The target was a DUF4265 domain-containing protein from Burkholderiales.

Target sequence: MDRLSRVWPSMRNPSVGEPESSRRILFCPTGWSCWGIYGVSKGDVVATRHDDGELRAVAVVQRGGHSTLRVFAEASDFRQSILQRLSELGASCGITKGLSLFTADIPPEVDFAAIDAYLDSISDGEDIAYEDACLQHNGVGDDRRRECEAMATVPLRLH

Starting binder sequence: RRFSEEKLILFNFIFKLKVMVAGNSVKEPEEIREEFRELLKHLKDPSMLRMLKNFLKNLLAESKNPEIREMLEEMLKEVEEAEARAKEEKEEQ

Predicted complex (target, then binder):
């Protein structure tokens, strides 16, 4: 299995009665790092299918306009200052206890360029690094958007 | 923007472990074990191994399923051994 495969997080979910091709609204309540699936952000509407008791995402039906970045900060004091600054810039971050990786959820009304510039200014690619998980904001270059979409594990269909 | 390969491999595996614990079942245990062995071959940095160790400890504290706990304990022991080897190799340089 490819590490970047199209596997959606498997959770036991009582969404019974949905046909295989049925659309399902997916609202992610938290943005913690384990949510960092490529090509999907909070507020997106995702078509799902039940497969052996697992709920699998098969396509993004509608975009919610959020972007998602994944951020790594090895030192905990740097990590805390980054979290605070991102919150001031309007991002909503999800952390996992014991892990130096977190997600930044960027709502459509938030200035993506400001967040991007901040993270770029502090990143060395090793002790502090970030990556694009899902880019929905305007003003992002086409090449960057294309590379981000190539990492996606959920097919972009149903437009 | 893209993480290094070492980080990508590590975080993708960590994500799989979170899914397994959330699902409260061990599906395809041999696949998970094989991916873990491949991960340990790529993790050379003691700080990355320490992060994986700490994550496994936290995950073990959260899980009550005996099969999941056994698998996590095996992984934790192997990570601790890999961390010790990585530190020794660094000191010999």
């Amino acid at each position: 299995m490819d590490r970047l495969s199209r596997v959606w997080p498997s959770m036991r979910n009582p969404s019974v009665g949905e046909p295989e091709s049925s659309r399902r609204i997916l609202f992610c309540p938290t943005g913690w790092s384990c949510w960092g699936i490529y090509g999907v952000s909070k507020g997106d509407v995702v078509a799902t299918r039940h497969d052996d008791g697992e709920l699998r995402a098969v396509a993004v039906v509608q975009r919610g306009g959020h972007s998602t970045l994944r951020v790594f900060a090895e030192a905990s004091d740097f990590r805390q200052s980054i979290l605070q600054r991102l919150s001031e810039l309007g991002a909503s971050c999800g952390i996992t206890k014991g892990l130096s990786l977190f997600t930044a959820d960027i709502p459509p009304e938030v200035d993506f360029a400001a967040i991007d510039a901040y993270l770029d200014s502090i990143s060395d690619g090793e002790d502090i690094a970030y990556e694009d998980a899902c880019l929905q904001h305007n003003g992002v270059g086409d090449d960057r958007r294309r590379e981000c979409e190539a990492m996606a594990t959920v097919p972009l269909r149903l437009h | 923007r893209r993480f290094s390969e070492e980080k990508l491999i590590l975080f993708n595996f960590i994500f799989k472990l979170k899914v397994m614990v959330a699902g409260n079942s061990v599906k395809e245990p041999e696949e998970i074990r094989e991916e873990f062995r491949e991960l340990l071959k790529h993790l050379k940095d003691p700080s990355m191994l320490r992060m994986l160790k700490n994550f496994l400890k936290n995950l073990l504290a959260e899980s009550k399923n005996p099969e999941i706990r056994e698998m996590l304990e095996e992984m934790l022991k192997e990570v601790e051994e890999a961390e010790a080897r990585a530190k020794e190799e660094k000191e010999e340089q």

All structures and binding outcomes here were computed predictions, with no experimental support.

## Mutant 1: R1→Q + K27→G + E28→Y

Binder R1 formed salt bridges with target D116 and D120 and hydrogen-bonded to target Y130 and D132. Binder K27 grazed target D52 and E54, and binder E28 had no stable contact. Swapped into the starting design, these replacements severely impaired predicted binding, and were dropped. The binder shifted, and none of the new residues held a contact. Losing the polar network around R1 was a plausible cause, though it was not tested alone.

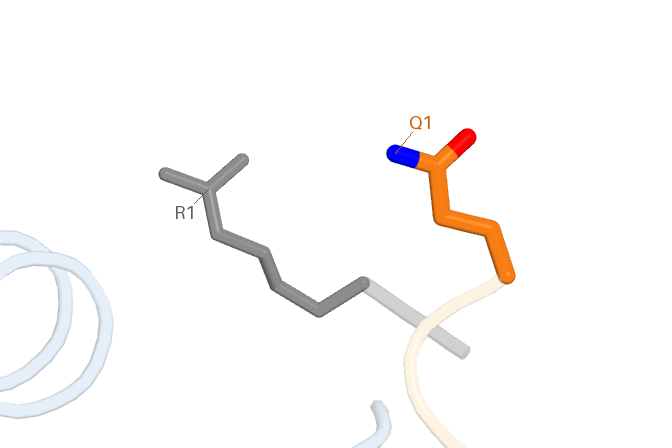
R1→Q, with the old binder overlaid on the new pose and no target residue near enough to draw; close-ups show old side chains in gray, new ones in orange and target residues in blue. Throughout, dashed lines are the polar contacts of just the one model drawn; only those that persist from model to model count as bonds in the text.

## Mutant 2: K7→L + F15→Y + K18→Q

In the binder's first helix, K7 lay against target F72 and hydrogen-bonded to the target E126 backbone, F15 brushed target C34 and W35, and K18 rested on target W32. Relative to the running best, still the starting design, this mutant was predicted to be a much poorer binder. In a shifted pose, L7 kept F72, Y15 met C34, and Q18 only skimmed target T96. Leucine cannot donate a side-chain hydrogen bond, which may have contributed alongside the lost W32 contact.

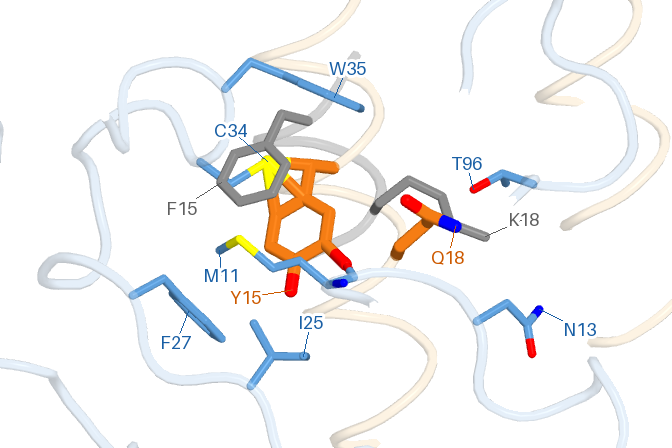
F15→Y and K18→Q, with target residues including C34, W35 and T96.

## Mutant 3: R1→Q + E31→P

Binder R1 paired with target D116 and D120, while E31, in the second helix, had no lasting contact. Carrying these replacements, the binder was greatly impaired in predicted binding compared with the running best. Q1 made only glancing contacts, and binder F3 lost its backbone hydrogen bond to target E131. The N-terminus appeared to have loosened, although proline might also have disturbed the second helix.

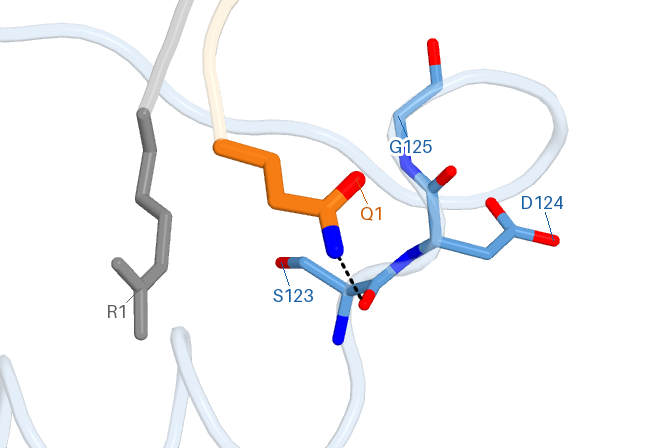
R1→Q, with the old binder overlaid on the new pose, near target S123, D124 and G125.

## Mutant 4: I9→N + K44→R

Neither binder I9, in the first helix, nor K44, in a loop, touched the target consistently. The mutant was predicted to engage the target about as strongly as the running best did, and was not retained. Both new side chains also stayed out of the interface, which probably explained the tolerance.

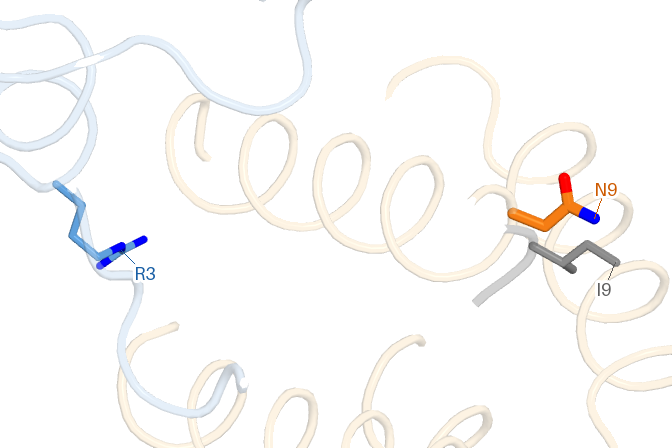
I9→N, shown with target R3.

## Mutant 5: F3→M + F11→Y + M51→E

Binder F3, in the N-terminal loop, lay among target R70, V71, F72, L101 and A129 to E131. Binder F11 touched target F72 and L101, and M51, in the third helix, touched target F72, L99 and S100. By the model's reckoning, this mutant was a stronger binder, and it became the running best.

The pose moved. M3 kept L101 and A129 to E131, Y11 added target W35, and E51 hydrogen-bonded to both the side chain and backbone of S100. A carboxylate can accept hydrogen bonds that methionine makes poorly, so these may have helped offset the bonds that binder R1 lost to target Y130 and D132. The individual contributions were not separated.

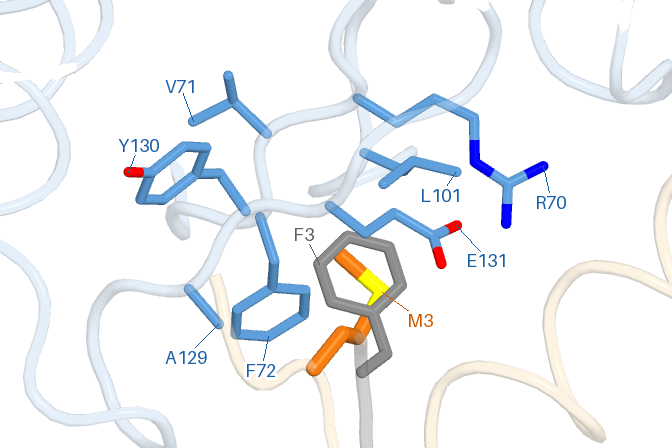
F3→M among target R70, V71, F72, L101, A129, Y130 and E131.

## Mutant 6: E28→V + F55→L

Binder E28 had no stable contact, and F55, in the third helix, rested on target L99. Introduced into the running best, the pair weakened predicted binding and was discarded. L55 scarcely reached L99, the binder shifted, and its K7 lost the hydrogen bond to target E126. Leucine may have been too small to fill the ring's place.

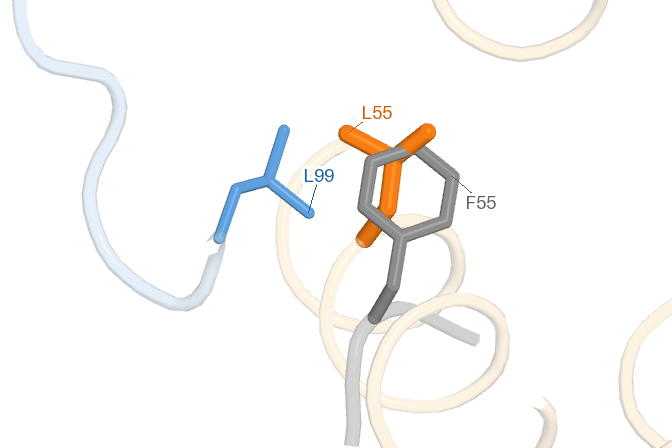
F55→L beside target L99.

## Mutant 7: K7→I + M48→L

Binder K7 and M48 both touched target F72, and K7 also formed a salt bridge and a hydrogen bond with target E126. Relative to the running best, the replacements made a poorer predicted binder. I7 and L48 kept F72, but the links to E126 disappeared. Lysine probably suited this site because its aliphatic stem could lie on the ring while its amine reached a polar partner.

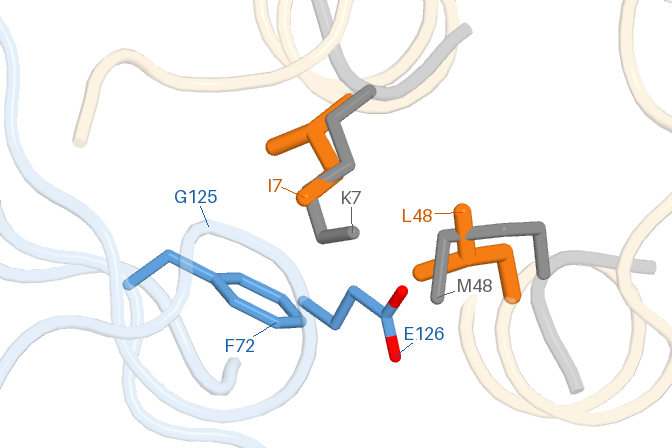
K7→I and M48→L near target F72, G125 and E126.

## Mutant 8: Y11→G + E28→N

Binder Y11 sat against target W35, F72 and L101, whereas E28 had no persistent partner. With these replacements, predicted binding fell far below that of the running best. The pose changed, with G11 only grazing target R70 and L101, and N28 grazing target E54. Glycine probably left the hydrophobic patch uncovered and may also have destabilized the first helix.

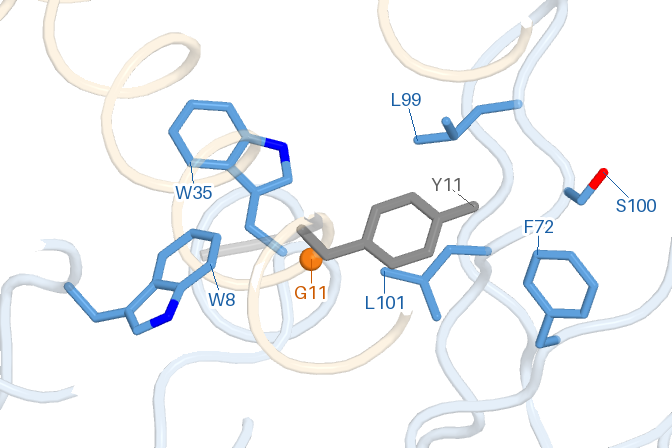
Y11→G, with target residues including W35, F72 and L101.

## Mutant 9: L8→R + S47→F

Binder L8, in the first helix, lay against target E131, and S47, in the third, lightly touched target E74. The mutant was predicted to engage the target more strongly than the running best did, and replaced it.

R8 formed a salt bridge with E131 and touched target M151, while F47 spread over target F72, E74 and S100. Binder N12 also gained a hydrogen bond to target R70. Either replacement could have helped, since one matched a carboxylate with a positive charge and the other added an aromatic partner for F72.

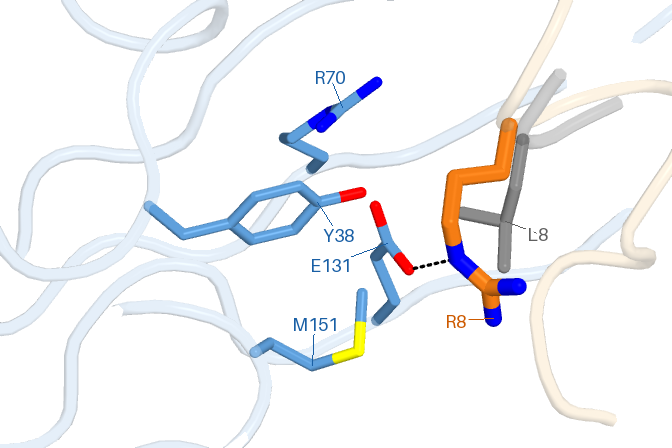
L8→R with target Y38, R70, E131 and M151.

## Mutant 10: K7→M + F15→L + E51→H

Binder K7 hydrogen-bonded to the target E126 backbone, F15 touched target S33 and G36, and E51 hydrogen-bonded to target S100. The model rated this mutant a far weaker binder than the running best. In an altered pose, M7 touched target F72 and E126 without the hydrogen bond, L15 met target W35, and H51 bonded to target E74 instead of S100. Losing both polar anchors was a likely cause.

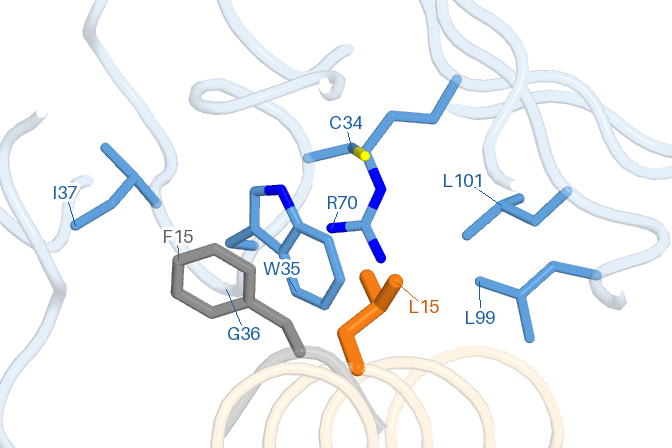
F15→L, with target residues including C34, W35, G36 and I37.

## Mutant 11: K16→M + K18→F

In the binder's first helix, K16 made no regular contact and K18 rested on target W32. Swapped into the running best, the replacements left predicted binding essentially unaltered and were not kept. M16 stayed free of the target and F18 took over the W32 contact, suggesting that position 18 offered nonpolar surface and did not need a charge.

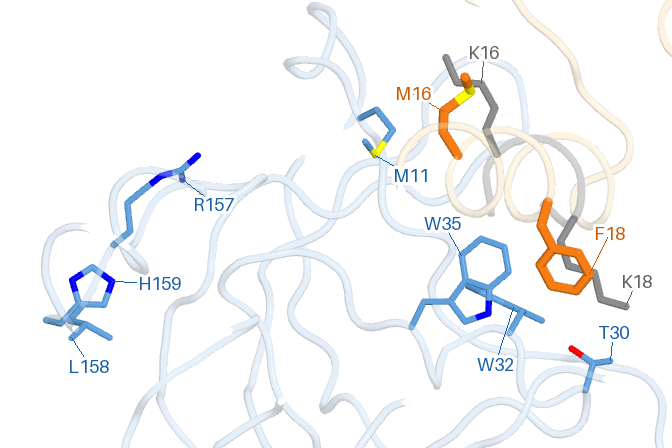
K18→F and K16→M, with target residues including W32 and W35.

## Mutant 12: R2→Y + E51→L

Binder R2 formed a salt bridge with target E147, and E51 hydrogen-bonded to target S100. Relative to the running best, this pair made a much poorer predicted binder. The model could not place it reliably, so no new contacts could be assigned. Tyrosine could not have kept the salt bridge, nor leucine the side-chain hydrogen bonds, and either loss might have mattered.

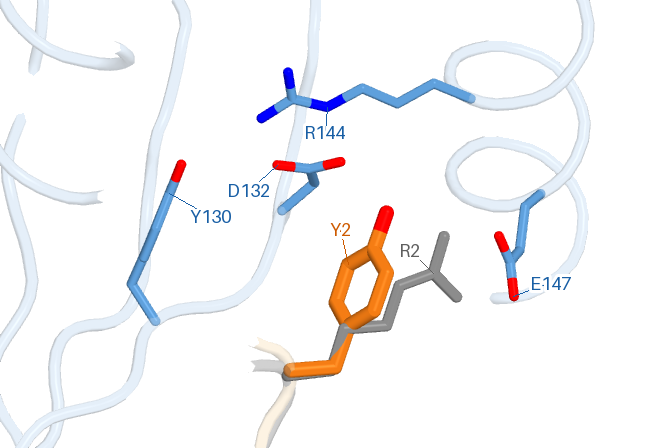
R2→Y with target Y130, D132, R144 and E147.

## Mutant 13: M3→N + K7→L + E35→Q

Binder M3 lay on target L101, Y130 and E131, K7 linked target F72 and E126, and binder E35 had no stable contact. Carrying these replacements, the binder was severely impaired in predicted binding against the running best. Its position on the target was again uncertain. Asparagine was probably too short and polar for a site that had accepted phenylalanine and methionine, and leucine lacked the amine of K7.

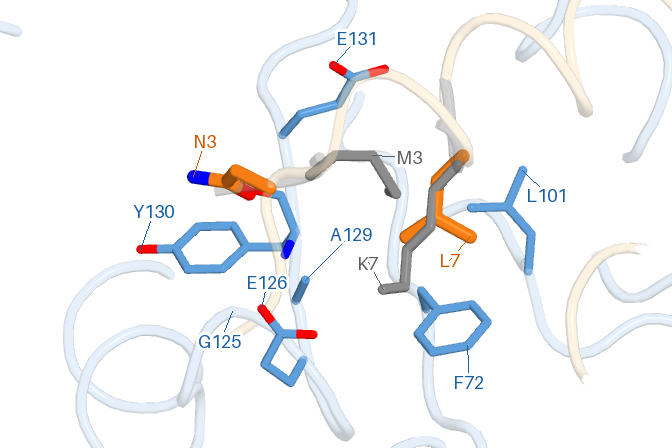
M3→N and K7→L, with the mutant overlaid on the earlier pose, near target residues including F72, L101, E126 and Y130.

## Mutant 14: R1→T + E31→D

Binder R1 now touched target D120, S123 and Y130, with a salt bridge to D120, while E31 lay outside the interface. The mutant was predicted to engage the target about as strongly as the running best did, and was not adopted. T1 lost the salt bridge but kept the same neighbors and a backbone hydrogen bond to Y130. The charge therefore seemed dispensable in this background. The earlier glutamine mutants had been made when R1 had a wider network, and carried other replacements.

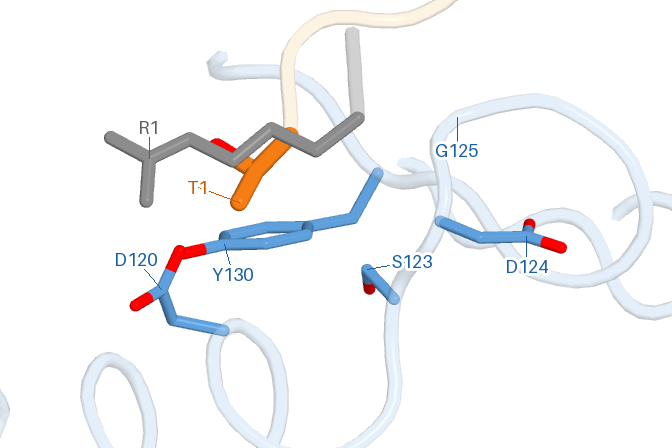
R1→T with target D120, S123, D124, G125 and Y130.

## Mutant 15: I14→L + F55→Y

Binder I14, in the first helix, touched target W32 and L99, and F55 rested on L99. By the model's reckoning, this mutant bound more strongly than the running best, and it was carried forward. L14 made only light contacts, but Y55 spanned target W35 and L99, and binder F15 gained target C34, W35 and I37. Closer packing around W35 was a plausible reason, though neither replacement was tested alone.

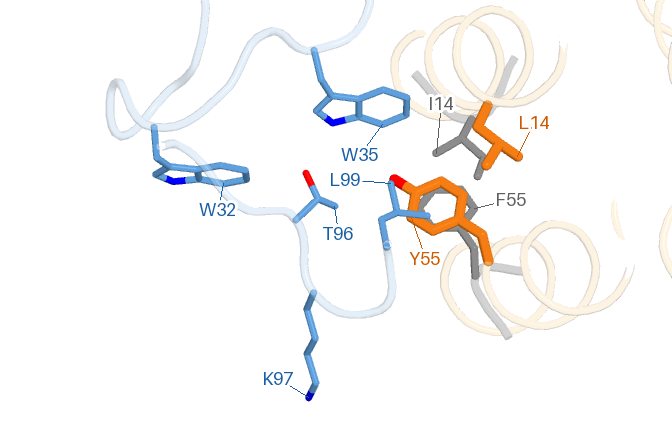
F55→Y and I14→L with target W32, W35, T96, K97 and L99.

## Final design and target preferences

Mutant 15 was the best design overall, combining F3→M + L8→R + F11→Y + I14→L + S47→F + M51→E + F55→Y. It had a confidently modelled interface and was predicted to bind far better than the starting design.

Final binder sequence: RRMSEEKRILYNFLFKLKVMVAGNSVKEPEEIREEFRELLKHLKDPFMLRELKNYLKNLLAESKNPEIREMLEEMLKEVEEAEARAKEEKEEQ

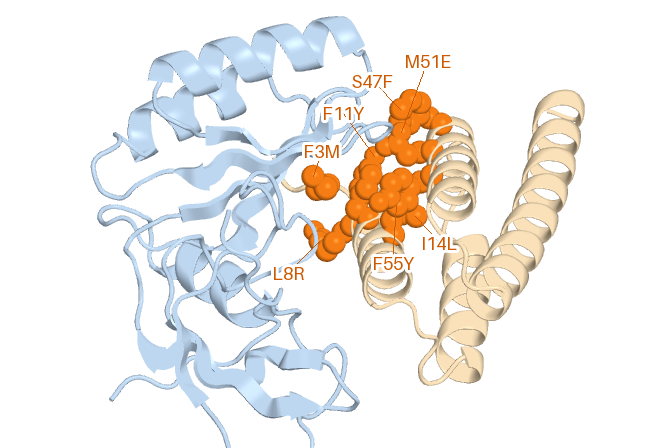
The final complex, with the target in pale blue, the binder in pale orange and side chains differing from the start as orange spheres.

Because every mutant combined replacements, the preferences at single positions remained inferences. The predictions favored broad nonpolar coverage of target F72, L99, L101 and the loop around W35. This came from methionine at binder positions 3 and 48 and aromatic rings at 11, 15, 47 and 55. They also favored matched polar groups around that surface: binder K7 for the target E126 backbone, R8 for target E131, and E51 for target S100. In the final model, binder N12 also hydrogen-bonded to target Y38 and R70, and binder K27 paired with target E54.

Binder positions 9, 16 and 44 tolerated the changes tried, as did position 18 with phenylalanine and, in the later background, position 1 with threonine. The predictions disfavored mutants that put a nonpolar residue at 7, gave up the glutamate at 51, placed a short polar residue at 3, or removed the ring at 11, 15 or 55.